# Mutating a minibinder against a plasmid stabilization protein

The binder covers a surface made of two helices and a neighbouring strand on a plasmid stabilization protein from Candidatus Kaiserbacteria. Small and hydrophobic side chains line this face, with charged ones around them.

Target sequence: MKVAYTAEALGDVASILSFVAKRSPSHAPDIAARVDMAVKALKVFPRAARFDGETDSYERPIPGLPMLLIYTITDDLVEVIGVFHTSRNPKTKHRTGL

Starting binder, 88 residues: SKSRAEELREAAKELRESGRVEAEAFEYFLNLLVLTVAGGAKESLKKLSEEEKKGLIEMLEQIAKKNSRKEKKEKAKELIKLFKKLFN

Backbone model:
């Protein structure tokens, strides 16, 4: 099972690291390492996570961080499409039901 | 072993051609991002070869180009500016 990032997920990670480094630069390496470890762990049990049928995606908490990995699975590819802070979920009932 | 510049250029090529980067190829880019945003690593960034600098910039350019969200495109462009400033 291959694991990859989309450009959107790469942008999310870059934004998170930029934010953390401004407030607490000494924590940026730890956060980067935890994100990397969590993404690589998807190779083994990618479906052992919450599935969101509305977006056709999986959500997995990043251990030790208040963040979720958002990813899709197709055939033999796990594609990380986003990384979000758990308190900033932009769920609105009519945002995309449209 | 394979040079860091080759790793970055291969990752940038993959992002350009497929819109994604394998997680293994991302680790070095992630480390450079940390050094860039932390601000305290100018000496480490000055040791980068010109090919490594070009590779990092190309990665950020592809992130900006391929991202669908305006704020993420702008963030990637900000990081390009920050990175270039750290070489001077």
């Amino acid at each position: 099972m291959k694991v990859a990032y989309t450009a959107e997920a790469l942008g999310d990670v870059a934004s998170i690291l930029s934010f953390v480094a401004k407030r607490s630069p000494s924590h940026a390496p730890d956060i980067a390492a935890r994100v990397d470890m969590a993404v690589k762990a998807l190779k083994v049990f990618p479906r052992a996570a919450r599935f969101d049928g509305e977006t056709d995606s999986y959500e997995r908490p990043i251990p030790g961080l208040p963040m979720l990995l958002i990813y899709t699975i197709t055939d033999d590819l796990v594609e990380v499409i986003g990384v979000f802070h758990t308190s900033r979920n932009p769920k609105t009932k009519h945002r995309t039901g449209l | 072993s394979k040079s860091r510049a080759e790793e970055l250029r291969e990752a940038a090529k993959e992002l350009r051609e497929s819109g994604r980067v394998e997680a293994e190829a991302f680790e070095y880019f992630l480390n450079l991002l940390v050094l860039t945003v932390a601000g305290g690593a100018k000496e480490s960034l000055k040791k980068l070869s010109e090919e490594e600098k070009k590779g990092l910039i190309e990665m950020l350019e592809q992130i900006a180009k391929k991202n669908s969200r305006k704020e993420k495109k702008e963030k990637a462009k900000e990081l390009i500016k920050l990175f270039k400033k750290l070489f001077n």

Every structure here is a prediction, and every statement about binding is inferred from those predictions, with nothing measured. Each step mutates the incumbent, the best design so far, and is compared with it. Mutated residues always belong to the binder, and their contact partners to the target.

## Step 1: K72I, A76V

In binder helix 5, Lys72 forms a salt bridge with target Asp12 and a hydrogen bond with Ser15, while Ala76 has no steady contact. Predicted affinity is higher with the pair, which is carried forward. Ile72 gives up the polar contacts to pack on Gly11, and Val76 grazes the same residue. Glycine leaves room on a helix face, so covering it with branched hydrocarbon may be worth more than an exposed salt bridge.

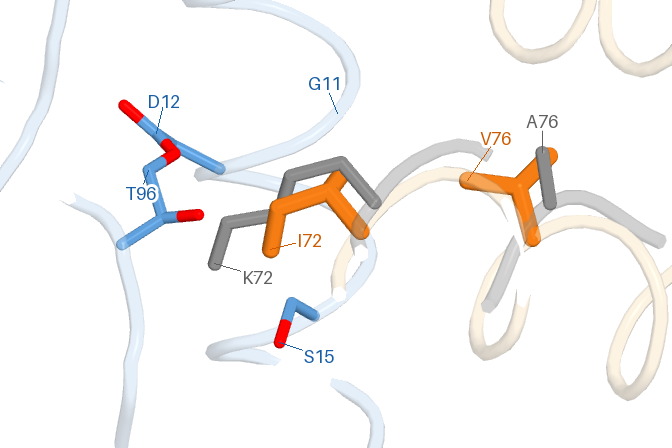
K72I and A76V near target Gly11, Asp12 and Ser15, with old side chains gray, new ones orange and target residues blue. Throughout, dashed lines are the polar contacts of just the one model drawn; the text counts only contacts that most of the models share.

## Step 2: A38Y, N67Y, R69K, L79I

Loop residues Asn67 and Arg69 hydrogen-bond to the target backbone at Ala7 and Glu8, respectively, and Arg69 also pairs with Asp12. Ala38 and Leu79 only brush the target. Computed binding goes down sharply, and no reliable complex emerges. The bulky tyrosines may not fit, but the four changes cannot be separated.

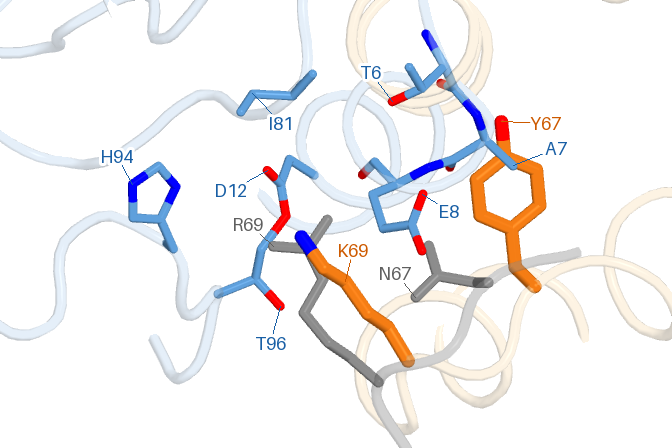
R69K and N67Y overlaid on the incumbent's pose, near target Ala7, Glu8 and Asp12.

## Step 3: S68K

Ser68, in the same loop, hydrogen-bonds to target Glu8. Predicted affinity is essentially unchanged, so the incumbent stays. Lys68 hardly reaches Glu8, suggesting that the serine's bonds are dispensable.

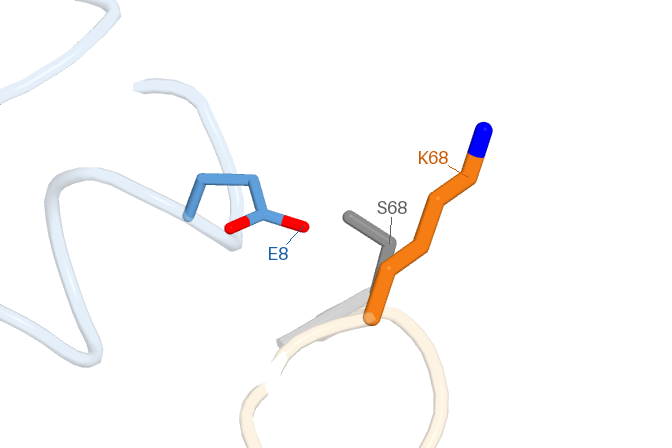
S68K beside target Glu8.

## Step 4: F26H, E27D, I63V, L79F

Phe26 in helix 2 rests on target Tyr5 and Leu10, and Glu27 pairs with Lys40 close to Asp36. Ile63 also packs on Leu10, while Leu79 skims Ala14 and Ser18. The modelled interface deteriorates greatly. Asp27 and Val63 keep their predecessors' partners and Phe79 packs on Ala14, but His26 loses Leu10. Poorer burial of that leucine is a plausible cause.

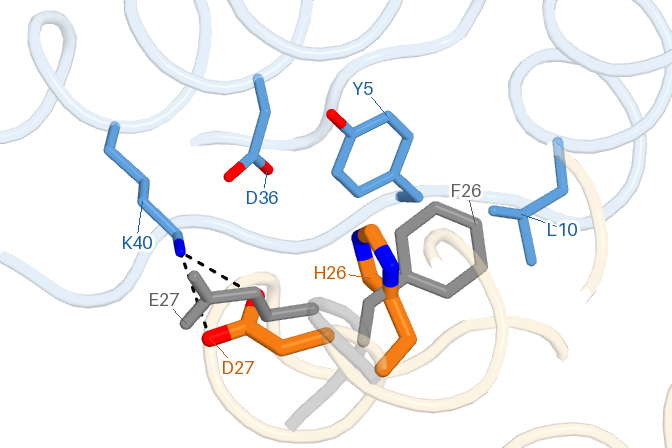
F26H and E27D with target Tyr5, Leu10, Asp36 and Lys40.

## Step 5: R20E, L33R

Loop residue Arg20 lies over target Ala4 and Leu77 and forms a salt bridge with Glu79. Leu33, in helix 2, packs on Ala14 and Leu17. This variant is a far poorer predicted binder, with no dependable placement. Either mutation could be responsible, since one would face Glu79 with a like charge and the other would put a charge on a hydrophobic patch.

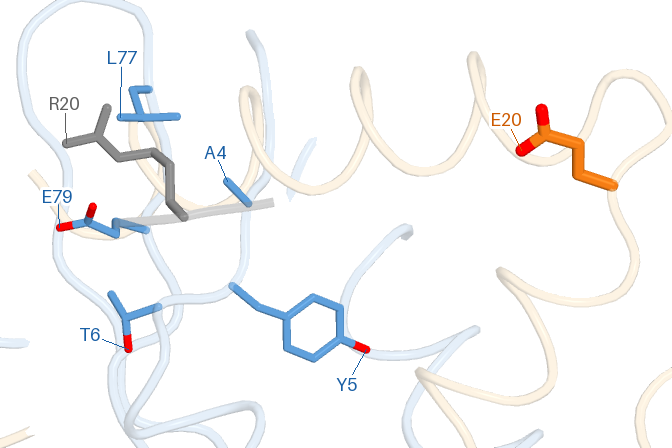
R20E overlaid on the incumbent's pose, near target Ala4, Leu77 and Glu79.

## Step 6: R20Y

Arg20, the partner of target Ala4, Leu77 and Glu79, now changes alone. The mutation is predicted to diminish binding. Tyr20 keeps only Ala4, and the backbone hydrogen bond from binder Gly19 to target Ala7 also disappears. An aromatic ring apparently cannot replace arginine's reach and charge.

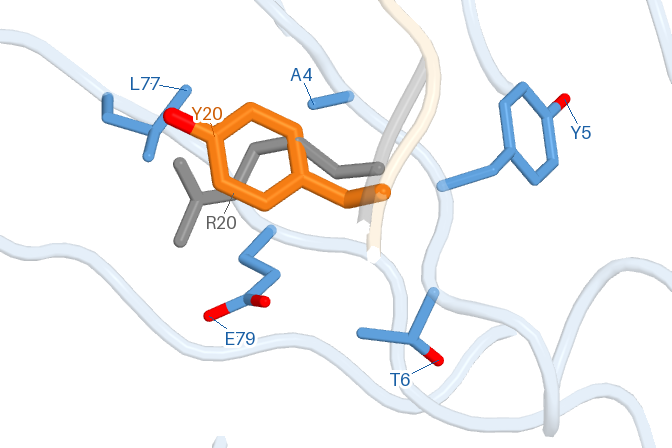
R20Y with target Ala4, Leu77 and Glu79.

## Step 7: E22A, F26Q, E71Q, K75L

Glu22 pairs with target Lys2, Phe26 covers Tyr5 and Leu10, Glu71 brushes Leu98, and Lys75 packs on Ser15. Predicted affinity is much lower, and the binder cannot be placed with confidence. Losing the Phe26 ring is a suspect, as in step 4, though again it is not isolated.

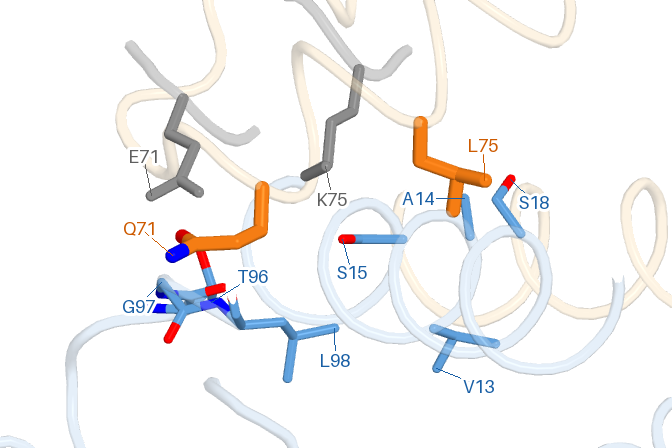
K75L and E71Q overlaid on the incumbent's pose, near target Ser15 and Leu98.

## Step 8: K75Y

Lys75 leans from helix 5 onto target Ser15. With tyrosine there, computed binding holds about level, and the lysine is retained. Tyr75 adds Ser18, but binder Leu33 and Val37 slip off target Leu17 as Leu30 moves onto it. The gains and losses may cancel.

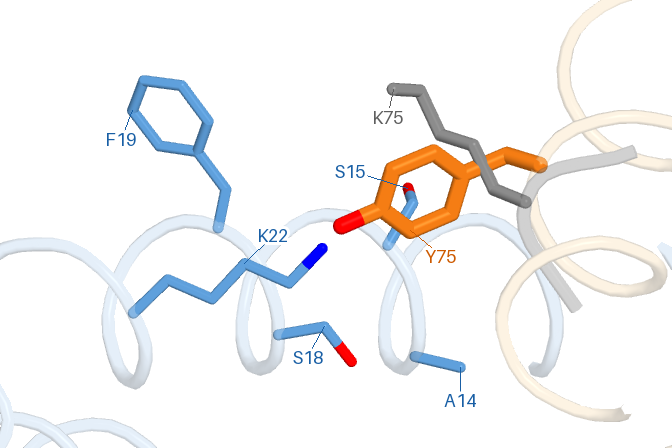
K75Y next to target Ser15 and Ser18.

## Step 9: R69K

Arg69 engages the backbone of target Glu8 and the carboxylate of Asp12. The variant is about as good a predicted binder as the incumbent, which remains. Lys69 keeps only the salt bridge, so a positive charge may suffice here. This mutation alone does not account for step 2.

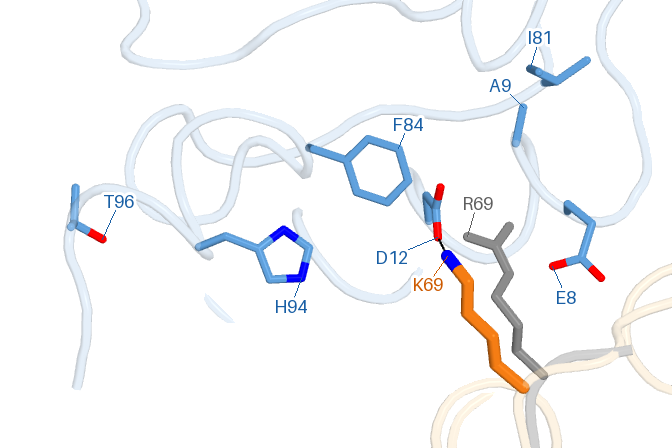
R69K with target Glu8 and Asp12.

## Step 10: L33N

Leu33 sits against target Ala14 and Leu17. Computed binding goes down steeply. Asn33 only grazes Ala14, and binder Val37 loses Leu17, although Leu30 and Val34 gain it. A short polar amide probably leaves this hydrophobic patch poorly filled, with nothing to satisfy its own hydrogen bonds.

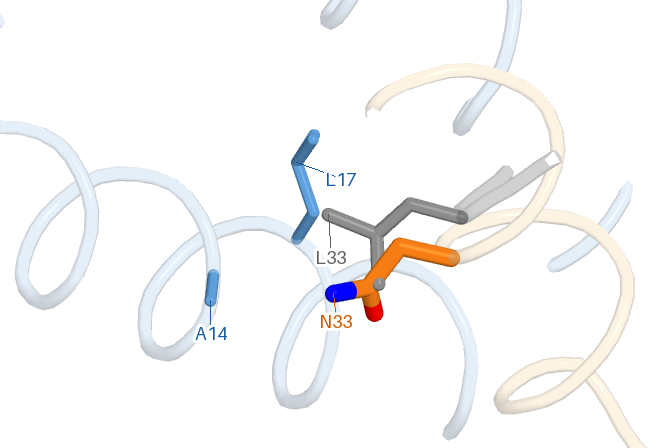
L33N facing target Ala14 and Leu17.

## Step 11: A23Q

Ala23, early in helix 2, packs on target Val3 and Tyr5 and makes a backbone hydrogen bond with Val3. The modelled interface improves, and this design becomes the incumbent. Gln23 keeps the backbone bond and adds a hydrogen bond to Tyr5, while binder Phe26 gains target Val13 and Val39. These additions seem to outweigh losses nearby, including the bond from binder Gly19 to target Ala7.

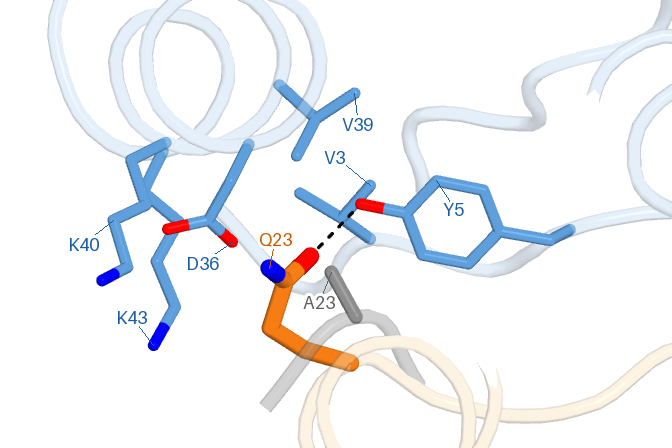
A23Q with target Val3, Tyr5 and Val39.

## Step 12: V21I, E22D, K54E, L82E

Val21 bonds backbone to backbone with target Tyr5 and packs on Leu10, and Glu22 pairs with Lys2. Neither Lys54 nor Leu82 has a steady contact. Together the mutations are predicted to boost binding, and all four are kept. Ile21 preserves the valine's contacts, Asp22 loses Lys2, and Glu54 stays clear of the target. Glu82 gains a salt bridge with target Lys22, and binder Glu27 regains one with Lys40. The new charge pairs may help, but no single mutation can be credited.

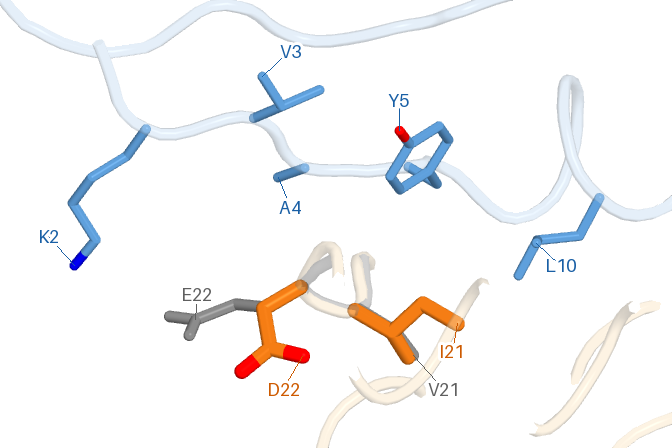
V21I and E22D near target Lys2, Tyr5 and Leu10.

## Step 13: R20Y, I21F, L33E, I72K

Arg20 pairs with target Glu79, Ile21 meets Tyr5 and Leu10, Leu33 covers Ala14 and Leu17, and Ile72 covers Gly11. Predicted affinity is far lower, and the pose is uncertain. That fits the earlier results, since the set repeats R20Y, makes position 33 polar again and undoes part of step 1.

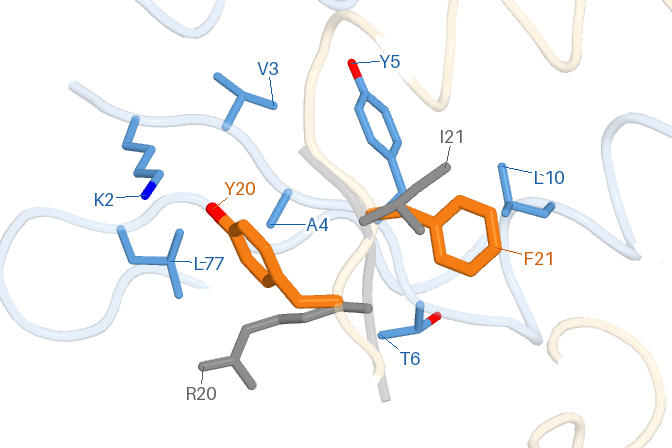
R20Y and I21F overlaid on the incumbent's pose, near target Ala4, Tyr5 and Leu10.

## Step 14: Q23T, S68R, R69D, L86V

Gln23 bonds to target Val3 and Tyr5, Ser68 to Glu8, and Arg69 to Glu8 and Asp12. Leu86 has no steady partner. The result is a poorer predicted binder. Thr23 keeps the Tyr5 hydrogen bond but loses Val3. Arg68 pairs with Glu8, while Asp69 abandons Asp12 for Lys93. The new salt bridges apparently do not repay what is lost.

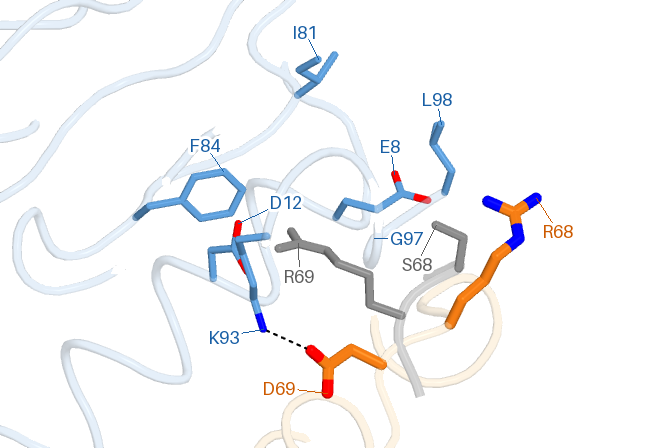
R69D and S68R with target Glu8, Asp12 and Lys93.

## Step 15: G19K, V34Y

Gly19 lightly touches target Tyr5 through Ala7, and Val34 packs on Pro29. Computed binding goes down. Lys19 gains nothing, Tyr34 adds Ala32, and binder Glu27 loses target Lys40. The ring may displace helix 2, or the loop may need glycine's flexibility.

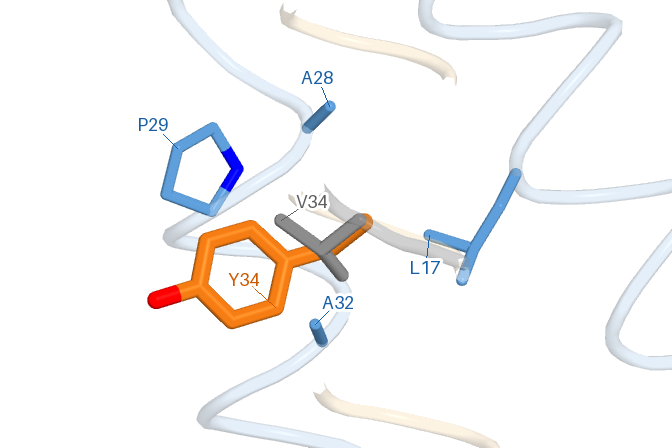
V34Y near target Pro29 and Ala32.

## Step 16: Q23H, V34W

Gln23 holds target Val3 and Tyr5, and Val34 rests on Pro29. With both replaced, the modelled interface deteriorates. Yet His23 keeps the hydrogen bonds, and Trp34 spreads over Leu17, Val20, Ala28, Pro29 and Ile31. Binder Glu27 again loses target Lys40, hinting that bulk at position 34 shifts the helix, though the contacts do not fully explain the result.

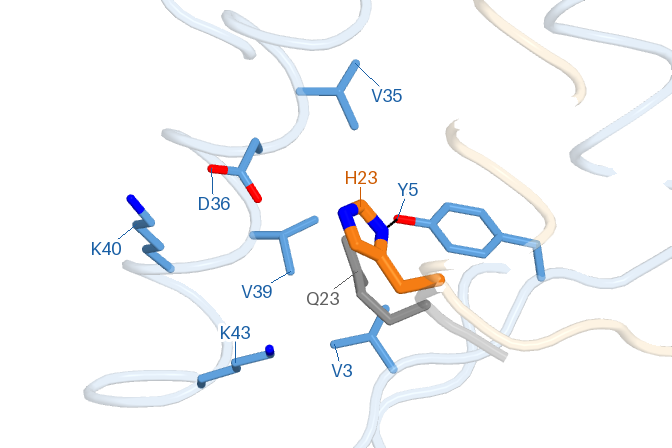
Q23H with target Val3, Tyr5 and Val39.

## Step 17: L33V, V37D, M59G, E78D

Leu33 and Val37 share target Leu17 and also touch Ala14 and Ala21, respectively. Met59 brushes Leu10, and Glu78 has no steady contact. The set is predicted to diminish binding severely, leaving no trustworthy pose. Shrinking one hydrophobic residue and charging its neighbour probably spoils the packing, and glycine may weaken helix 4.

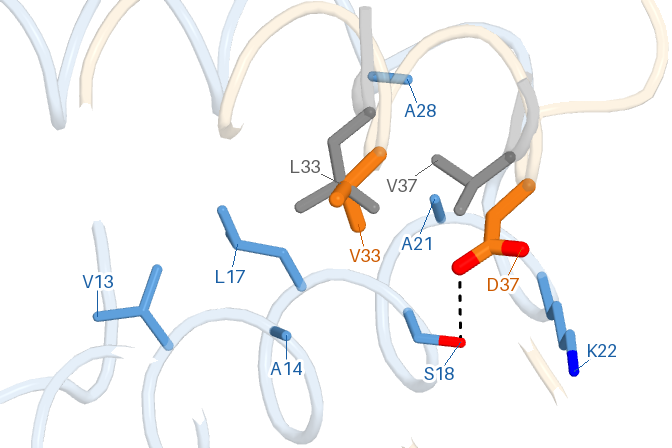
V37D and L33V overlaid on the incumbent's pose, near target Ala14, Leu17 and Ala21.

## What the target wants

The best design comes from step 12 and carries V21I, E22D, A23Q, K54E, K72I, A76V and L82E. Its predicted affinity is far higher than at the start, and its interface is modelled with confidence.

Final binder: SKSRAEELREAAKELRESGRIDQEAFEYFLNLLVLTVAGGAKESLKKLSEEEKEGLIEMLEQIAKKNSRKEIKEKVKELIKEFKKLFN

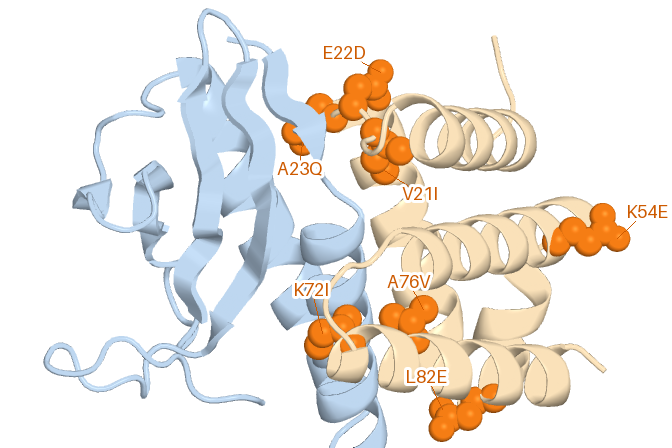
The final complex, with the target pale blue, the binder pale orange and side chains that differ from the start as orange spheres.

The predictions favor a hydrophobic centre. Binder Leu33 on target Ala14 and Leu17 is the clearest case, with Val37 beside it. Phe26 appears to matter over target Tyr5 and Leu10, although it was only changed alongside other residues. Branched hydrophobic residues at binder positions 72 and 76 are favored as a pair over target Gly11.

Along the target's strand, the models keep backbone hydrogen bonds from binder positions 21 and 23, and prefer glutamine to alanine at 23 and arginine at 20, opposite target Glu79. At the rim, either arginine or lysine at 69 suits target Asp12, and binder Glu82 opposite target Lys22 belongs to a favored set. Positions 68 and 75 each tolerate the substitution tried alone.

The predictions argue against polar residues at 33 and removing the positive charge at 20. More tentatively, they disfavor polar replacements at 26, acids at 37 or 69, and large aromatics at 34, even when these touch more of the target.